# Fitting a nanobody to a DUF1697 protein, edit by edit

How does a binder cover an oily patch when the ground around it is charged? That is the problem on this DUF1697 domain-containing protein from Fulvivirga, where hydrophobic residues lie among acidic helix and loop residues. Burying the former is generally favorable, but taking water from the latter has a cost unless they gain new partners.

Target sequence: MKHVCLLRGVNVSGSNKIKMAELREALESEVDLNNIQTYIQSGNIILDSELNKNEVSIKVHQCIKKSFGFDMPVLTLSQDELKAIKSANPYSDSDIKKQYFVFLFSIPEEEQIKKMNALSYPNEEFTITDSVVYYHPKEGYGKAKLSNNAFENKLKVRATARNLNTLETLIKLAQ

Starting nanobody: QVQLQESGGGLVQPGGSLRLSCAASGTIVSYNDMGWYRQAPGKERELVASITFFGFTRYAESVEGRFTISRDNVKNTLYLQMNSLKPEDTAMYYCRDKTKNSWGQGTQVTVSS

Predicted structure:
């Protein structure tokens, strides 16, 4: 069964540096993880395993901690789950280069959601759910005031963001 | 059209257990954020337990450690396992598809000696 693992915060601003070749080699040494692929430097892993997604997340997390010393959150998804997230995007009619998905590692408190929805960001749209913040920076990510760190700080949860092109590529690779 | 059908409620003595089920059609439980809510007479409806699309869970403080939310993707069914039940747990229990903003009609749980 194919799994897609998303890592939080790998190779970001000089932090949590991991070479993708070393990551693949470390994961290939695990008995229950097979056919390891990575996509770009942001911690997107495609692998085969008969383990369930929680077990995969634990095994990948433990492997990274042992091999690289990082206590890195791991989110594991199937191809069908990625497709469902893409289909639920309320901004799917917007510019394809301006669609982002902020995957949440825990459920934000209602108070934090309410506070964030009350803030004014005239050039940015977002929709907060328990699992994903769907994000549309109307002027592009480079000009945006919000970021993965901003969503984490305001919602008080850990998160990892991916753009639409990455999501579509991961869906293709998880066939 | 989303349809949510709760079952498994009933009368139980304090300390007992019940398992609530929510059978779904017109939606896929494993692709949605789901929740169990309850409403006691004269009170507002409150969240009891949530499970995200990714399988992460959150519980009301009053039920944490006693209740477990889960789902069965093959049966397209959401569950609430309720252990160590107390009279304060007496309420109508509702299943909700939070992604589709759809509610079931509820199942009554009554905890009394």
């Amino acid at each position: 069964m194919k799994h897609v693992c998303l890592l939080r915060g790998v190779n970001v601003s000089g932090s949590n540096k991991i070479k993708m070749a070393e990551l693949r080699e470390a994961l290939e040494s695990e008995v229950d993880l097979n056919n390891i692929q990575t996509y770009i430097q942001s911690g997107n892993i495609i692998l085969d395993s008969e383990l369930n997604k929680n077990e995969v997340s634990i095994k990948v997390h433990q492997c990274i901690k042992k091999s690289f010393g990082f206590d890195m959150p791991v989110l594991t998804l199937s191809q069908d789950e990625l497709k469902a997230i893409k289909s639920a995007n309320p901004y799917s009619d917007s510019d394809i280069k301006k669609q982002y998905f902020v995957f949440l590692f825990s459920i934000p408190e209602e108070e934090q959601i309410k506070k964030m929805n009350a803030l004014s960001y005239p050039n940015e749209e977002f929709t907060i759910t328990d699992s994903v913040v769907y994000y549309h920076p109307k002027e592009g990510y480079g000009k945006a005031k919000l970021s993965n760190n901003a969503f984490e700080n305001k919602l008080k949860v850990r998160a990892t963001a991916r753009n639409l092109n990455t999501l579509e590529t991961l869906i293709k690779l998880a066939q | 059209q989303v349809q949510l059908q709760e079952s498994g409620g009933g009368l139980v003595q304090p300390g007992g257990s019940l398992r609530l089920s929510c059978a779904a059609s017109g939606t896929i439980v494993s692709y949605n954020d789901m929740g169990w809510y309850r409403q006691a007479p004269g009170k507002e409806r409150e969240l009891v337990a949530s499970i995200t699309f990714f399988g992460f869970t959150r519980y009301a403080e009053s039920v944490e450690g006693r209740f477990t939310i889960s789902r069965d993707n093959v049966k397209n069914t959401l569950y609430l396992q309720m252990n160590s039940l107390k009279p304060e747990d007496t309420a109508m229990y509702y299943c909700r598809d939070k992604t589709k903003n759809s509610w079931g009609q509820g199942t009554q749980v009554t905890v009394s000696s």

Every structure and binding outcome here comes from assessing computer models, not from measurement. Residues are numbered sequentially along each chain, without an antibody numbering scheme. Each trial edits the current lead, initially the starting nanobody, and is compared with it.

## Trial 1

In the binder's CDR1, D33 hydrogen-bonds to target D130 and S131. In CDR2, T52 rests against target I107 and D130, and F53 against E81, A84 and I85. What do D33S, T52I and F53G do together?

Result: The modelled interaction gets much weaker, and no reliable pose emerges. Losing a ring and shortening a hydrogen-bonding side chain could both contribute. The starting design remains the lead.

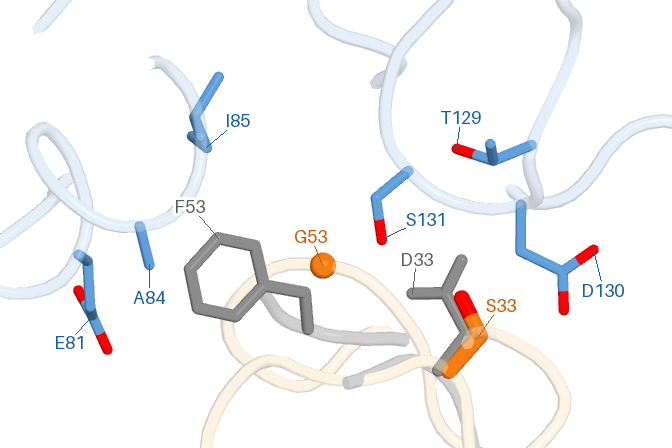
D33S and F53G overlaid on the earlier pose near target E81, I85, D130 and S131, with old side chains gray, new ones orange and target residues blue. Each close-up shows one of several predicted models, with close polar atoms joined by dashes; the discussion ignores those that don't recur across predictions.

## Trial 2

Binder R58, in CDR2, forms a salt bridge with target E109, touches I107 and hydrogen-bonds to its backbone. How does R58K compare?

Result: It is predicted to bind more tightly and becomes the current lead. Lysine keeps the salt bridge and the I107 contact but drops the backbone bond, which therefore seems dispensable. The contacts do not explain the gain itself.

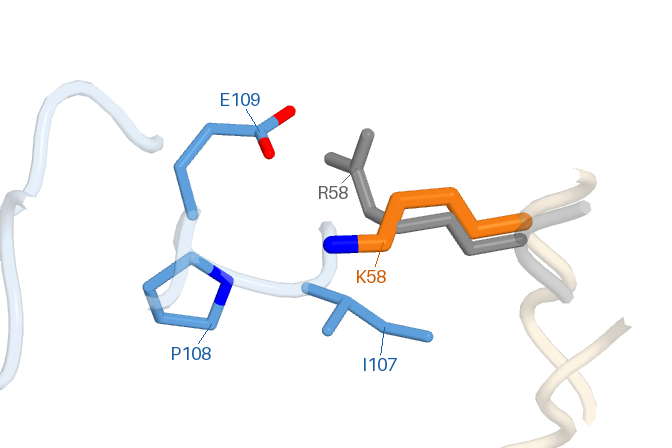
R58K beside target I107, P108 and E109.

## Trial 3

Binder V29, in CDR1, has no lasting partner. In CDR2, F53 lies against target E81 and I85, while T57 grazes I107. What follows from V29S, F53P and T57A?

Result: Computed binding goes up, and all three edits are carried forward. S29 stays free and A57 still grazes I107. P53 meets target E81 and S131, and its backbone hydrogen-bonds to the target's K53. Binder Y31 gains target D80 and binder T52 gains S131, though binder F56 loses L75. Binder R71 also no longer sits near the like-charged target K53. A slight reseating may be responsible, but no single edit can be credited.

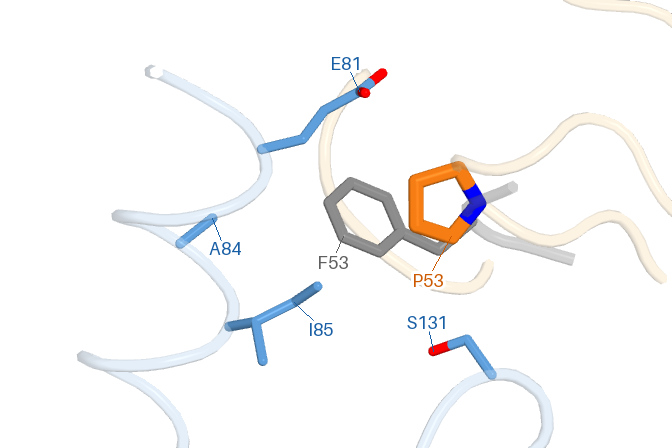
F53P beside target E81, A84, I85 and S131.

## Trial 4

Binder S30, in CDR1, makes no regular contact. Does S30R, adding a positive charge, matter to this acidic site?

Result: Predicted binding is essentially unchanged, and the edit is not kept. Arginine finds no partner either, which probably explains the indifference. Binder P53 loses its contact with target E81 at no evident cost.

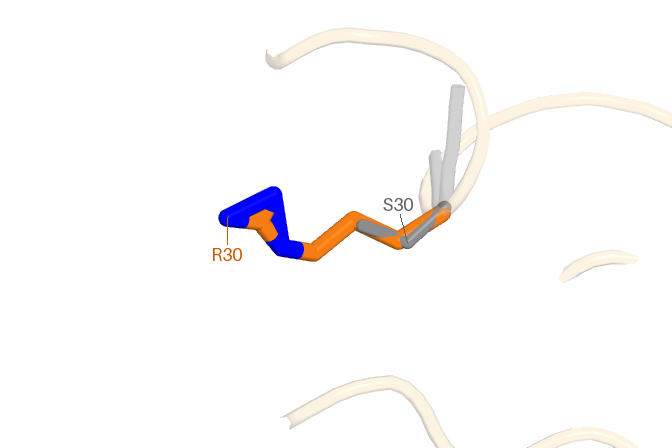
S30R, with no target residue close enough to draw.

## Trial 5

Binder F54, in CDR2, nestles among target L75, L77, I85, F103, S131 and V132. Binder K58 pairs with target E109, touches I107 and hydrogen-bonds to the P108 backbone, while T99 in CDR3 brushes target A88. What happens with F54Q, K58L and T99H?

Result: This variant is expected to be a far weaker binder and is set aside. It docks differently, with Q54 against target S57 and I58, L58 skimming target K156, and H99 on target I107. Losing both the ring and the salt bridge plausibly leaves too little to hold the original pose.

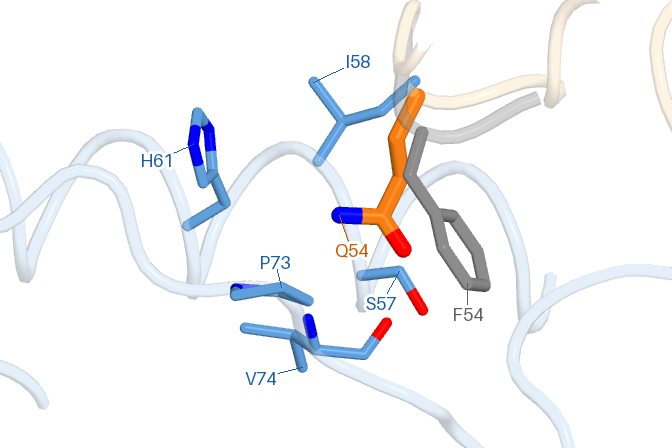
F54Q near target S57, I58 and H61, with the old binder laid onto the new pose.

## Trial 6

In CDR1, binder Y31 hydrogen-bonds to target D80 and touches E81. Binder F54 occupies the hydrophobic pocket, and K58 pairs with target E109. How do Y31E, F54E and K58Y fare?

Result: Computed binding drops sharply, with no dependable placement, so the lead stands. In the old pose, one glutamate would face acids and another would be buried among oily side chains, with the salt bridge gone too. Any of these could be costly.

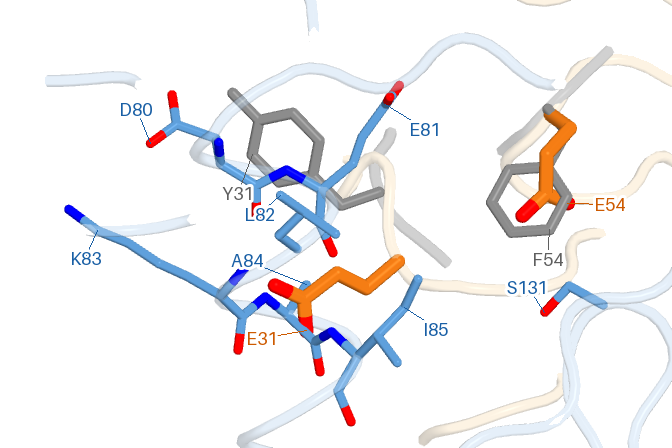
F54E and Y31E overlaid on the earlier pose, near target D80, E81, I85 and S131.

## Trial 7

In CDR2, binder S50 lightly touches target I107 and D130, T52 contacts both along with S131, and F54 sits in the pocket. What is the effect of S50G, T52N and F54L?

Result: The edits are predicted to weaken binding greatly and are dropped. The model cannot place the binder with confidence. Leucine is hydrophobic but may fill the pocket less well than a flat ring, although the other edits could share the blame.

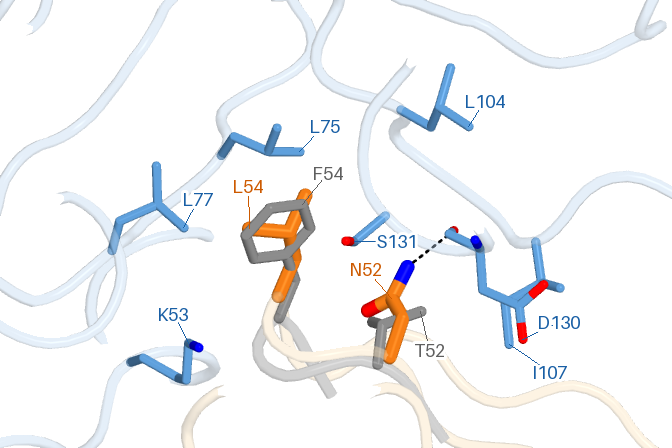
F54L and T52N near target L75, L77, I107, D130 and S131.

## Trial 8

Binder D33 and T52 both contact target D130 and S131, and F56, in CDR2, leans on target F105 and S106. What comes of D33G, T52D and F56D?

Result: The variant is predicted to bind much more weakly, lacks a settled pose and is discarded. Glycine cannot make side-chain hydrogen bonds, D52 would put a charge beside target D130, and D56 gives up an aromatic contact. Their separate costs are unknown.

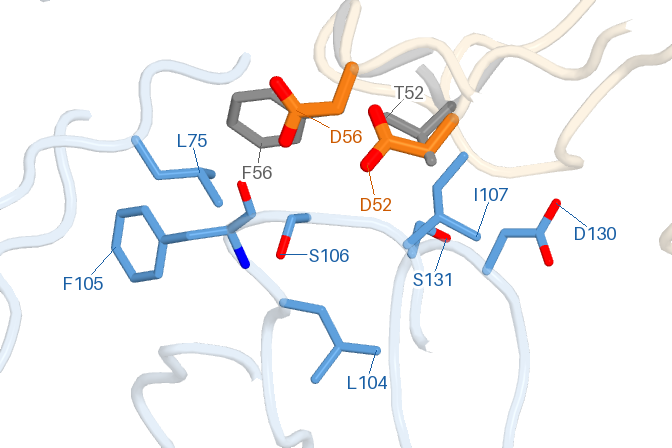
F56D and T52D overlaid on the earlier pose, near target F105, S106, I107 and D130.

## Trial 9

Binder D33 hydrogen-bonds to the target's D130–S131 loop, P53 touches target E81 and S131, and F54 lies in the pocket. D33E, P53V and F54W each keep the broad chemistry while adding size. How does the site respond?

Result: The modelled interaction becomes far weaker, with no convincing pose, and the lead stays. Crowding is a reasonable guess, since a longer acid or a double ring may not fit the same space.

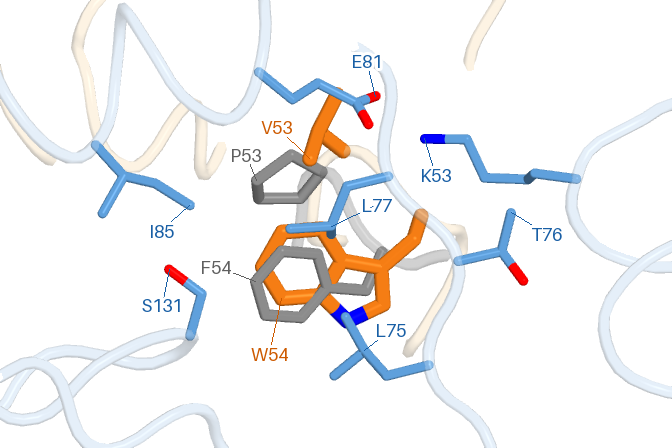
F54W and P53V overlaid on the earlier pose, near target L75, L77, E81 and I85.

## Trial 10

Binder Y31 hydrogen-bonds to target D80 and lies against D80 and E81. What does removing its hydroxyl with Y31F do?

Result: Computed binding stays about level, and the lead keeps tyrosine. F31 still touches target E81 but lets go of D80. That hydrogen bond seems to add little, perhaps because water serves the aspartate equally well.

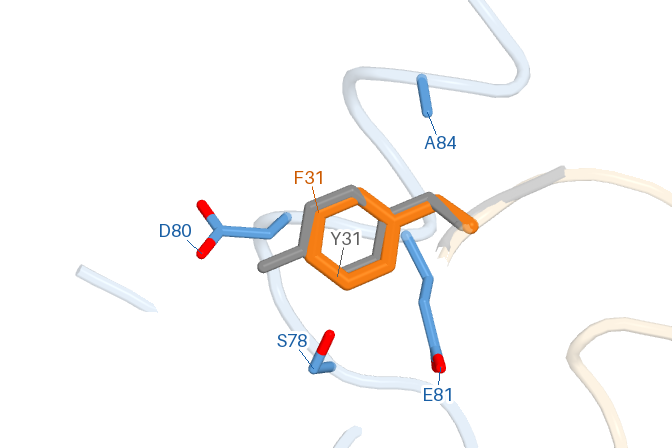
Y31F near target S78, D80, E81 and A84.

## Trial 11

Binder K98, in CDR3, forms a salt bridge with target D130, whose backbone hydrogen-bonds to binder D33. Binder F56 covers target F105 and S106. Where do D33S, F56S and K98W lead?

Result: A much weaker binder is expected, with no trustworthy pose, and nothing is carried forward. Two partners of target D130 change just as a ring disappears, so several supports probably give way together.

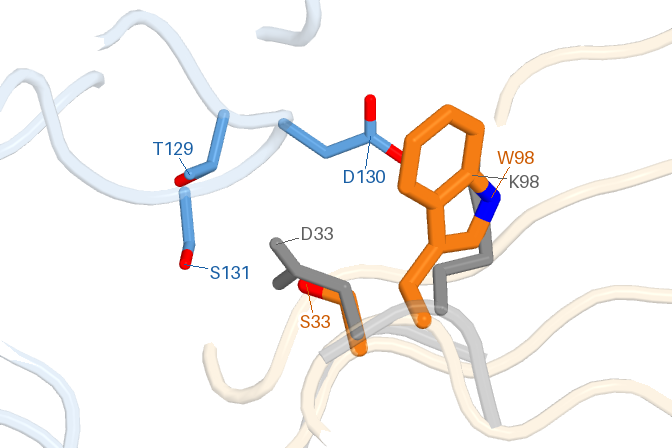
D33S and K98W overlaid on the earlier pose, near target T129, D130 and S131.

## Trial 12

Binder D33 hydrogen-bonds to target D130 and S131 despite sharing D130's charge. Binder F56 meets target F105, and K58 meets I107 and E109. What about D33N, F56Y and K58I?

Result: Computed binding falls steeply and the docking becomes uncertain, leaving the lead in place. Any relief from neutralizing D33 does not rescue this combination. The lost salt bridge to target E109 is one suspect, though even the two conservative swaps cannot be cleared.

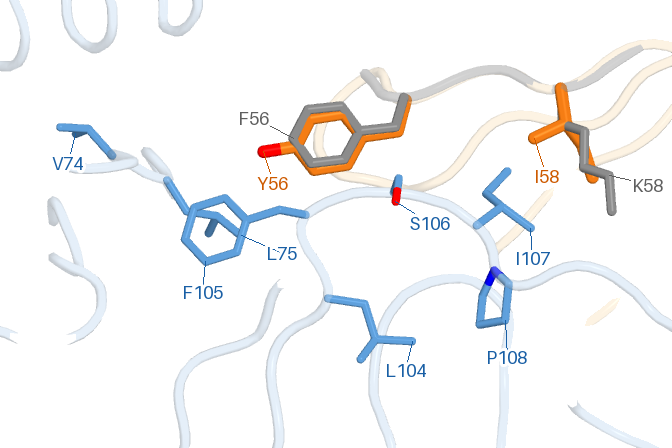
F56Y and K58I overlaid on the earlier pose, near target L75, F105, I107 and P108.

## Trial 13

Binder F54 contacts target L75, L77, I85, F103, S131 and V132. How does F54I, one hydrophobic residue for another, perform alone?

Result: It is predicted to weaken binding severely, gives no credible pose and is rejected. Here the loss belongs to one position. Since the variants carrying glutamine, glutamate, leucine and tryptophan also fare badly, the pocket probably selects for the size and flat shape of phenylalanine as well as its oiliness.

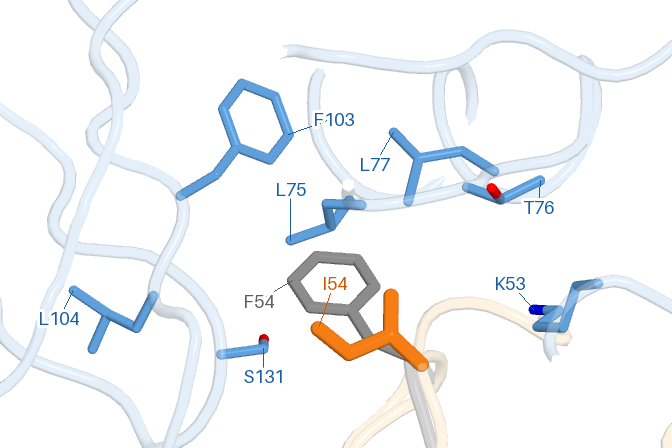
F54I overlaid on the earlier pose, among target L75, L77, F103 and S131.

## Trial 14

Binder P53 sits against target E81 and S131, F54 occupies the pocket, and K98 pairs with target D130. What do P53S, F54W and K98R bring?

Result: The variant is predicted to bind far more weakly, with no clear pose, and is not kept. Tryptophan at 54 now appears in two poor variants with different companions. That suggests it is too bulky, without isolating its effect.

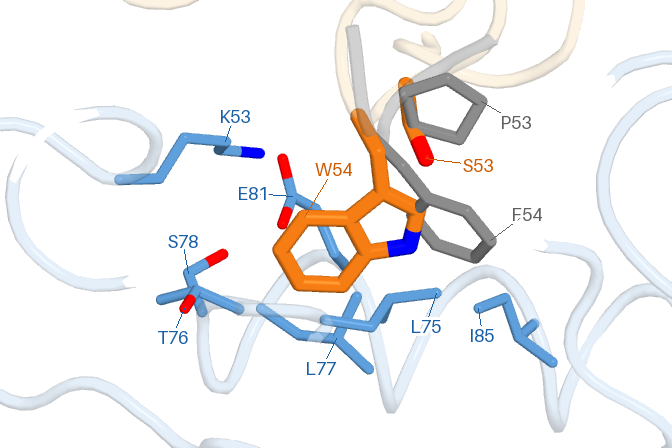
F54W and P53S overlaid on the earlier pose, near target L75, L77, E81 and I85.

## Trial 15

Binder Y31 contacts target D80 and E81, and T52 contacts I107, D130 and S131. Binder P53 touches target E81 and S131, with a backbone hydrogen bond to target K53. How do Y31K, T52S and P53F change things?

Result: The modelled interaction gets stronger, and this becomes the current lead. K31 has no steady partner, S52 keeps target I107 and D130, and the restored F53 spreads over target E81, A84 and I85. Binder S50 settles against target I107, and the framework joins in: Y37 hydrogen-bonds to target E110 and L47 rests against it. The broader footprint may explain the gain, which belongs to the edits as a set.

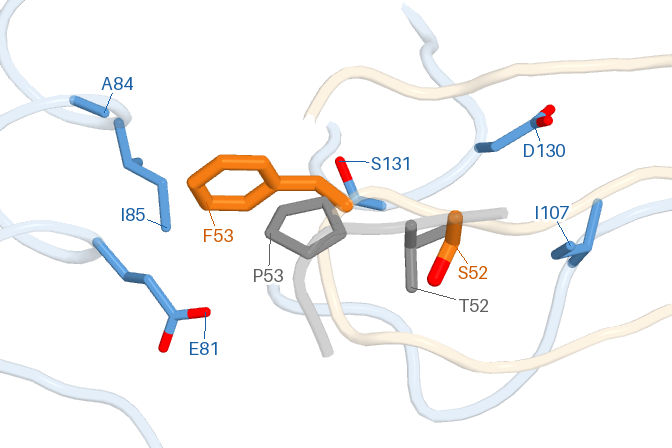
P53F and T52S near target E81, A84, I85, I107 and D130.

## Trial 16

Binder I51, in CDR2, just reaches target I107. In CDR3, R96 brushes target E110 and K98 pairs with D130. What is the outcome of I51R, R96K and K98R?

Result: Computed binding goes down a long way, so the lead holds. R51 only skims target I107 and K96 has no lasting contact, but R98 forms salt bridges with both E110 and D130, and binder F53 gains a backbone bond to target S131. Meanwhile binder L47, S50 and K58 lose close packing with target E110, I107 and E109, respectively. These changes do not fully explain so large a drop. Position 51 usually faces into a nanobody's fold, where arginine may be disruptive.

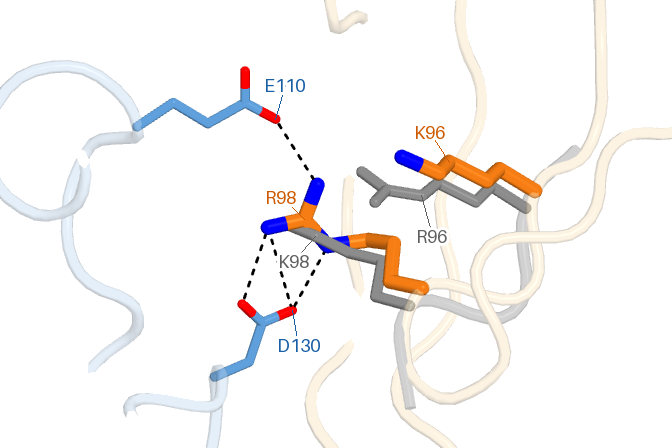
K98R and R96K near target E110 and D130.

## Trial 17

Binder K58 lies along target I107 and E109, forming a salt bridge with the latter. What does K58P do by itself?

Result: It is expected to make a much weaker binder, with no reliable pose, and is left behind. Every uncharged replacement here occurs in a poor variant, suggesting that the charge matters. Proline may also distort the binder's strand, so this is not a pure test of charge.

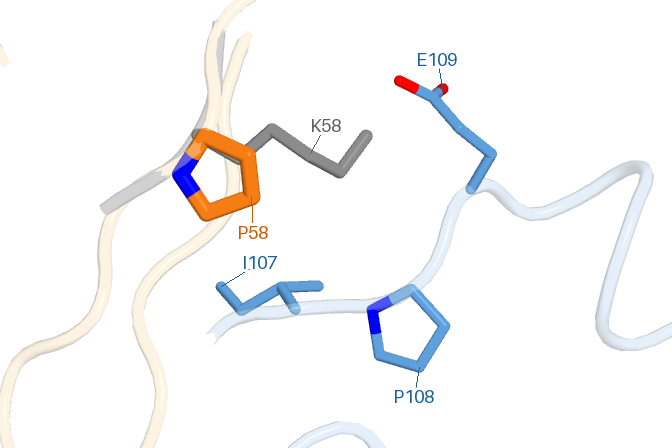
K58P overlaid on the earlier pose, beside target I107, P108 and E109.

## Trial 18

Binder D33 hydrogen-bonds to target D130 and S131, S50 touches I107, and F53 covers E81, A84 and I85. How do D33G, S50L and F53N turn out?

Result: The modelled interaction weakens greatly, the pose is unresolved and the lead is unchanged. Lost hydrogen bonds, crowding at 50 and reduced nonpolar contact at 53 are all plausible causes.

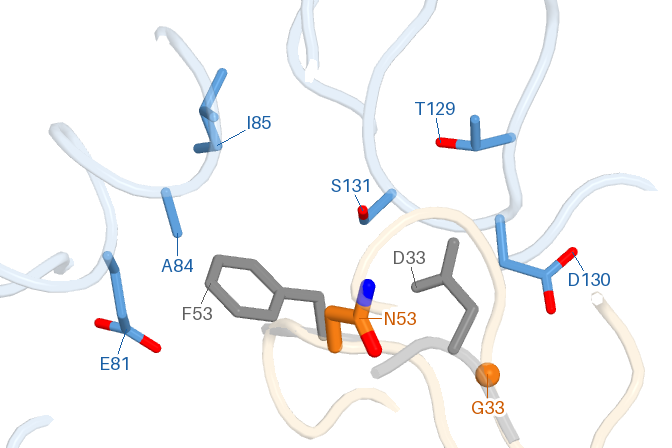
F53N and D33G near target E81, A84, I85, D130 and S131.

## What this target wants

The best design is the lead from trial 15, which carries V29S, Y31K, T52S, T57A and R58K, with phenylalanine back at 53. It has a confidently modelled interface and is predicted to bind far more tightly than the starting nanobody.

Final sequence: QVQLQESGGGLVQPGGSLRLSCAASGTISSKNDMGWYRQAPGKERELVASISFFGFAKYAESVEGRFTISRDNVKNTLYLQMNSLKPEDTAMYYCRDKTKNSWGQGTQVTVSS

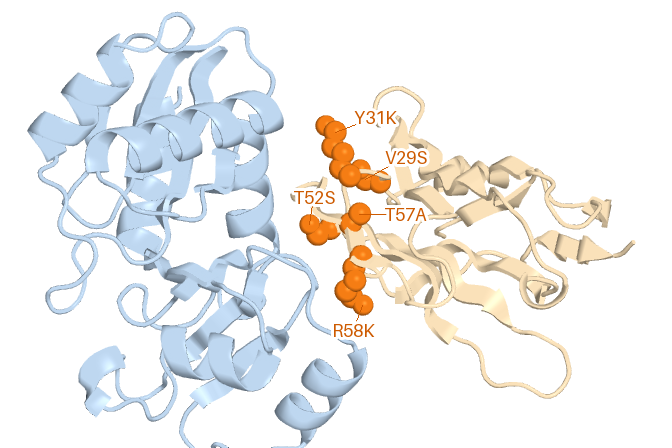
The final complex, with the target pale blue, the binder pale orange and side chains that differ from the start as orange spheres.

The predictions favor an aromatic CDR2 centered on binder F54, in the pocket lined by target L75, L77, I85, F103 and V132. Binder F56 extends that cover over target L75 and F105. Position 53, facing the target helix at E81–I85, suits phenylalanine, although proline also appears in an improved design.

Around this core, they favor a positive charge at binder 58 for target E109, with lysine ahead of arginine, and lysine at 98 for target D130. Small serines at binder 50 and 52 fit against target I107, while framework Y37 and L47 meet target E110. Binder D33 looks worth keeping for its hydrogen bonds despite the nearby like charge: every variant replacing it fares badly, though always with other edits. Binder positions 30 and 31 appear more forgiving.

Above all, the predictions argue against replacing F54, even with another hydrophobic residue, and against proline at 58. More tentatively, they discourage removing the charge at 58, placing new acids against the pocket or its acidic rim, and trading close packing for an extra salt bridge.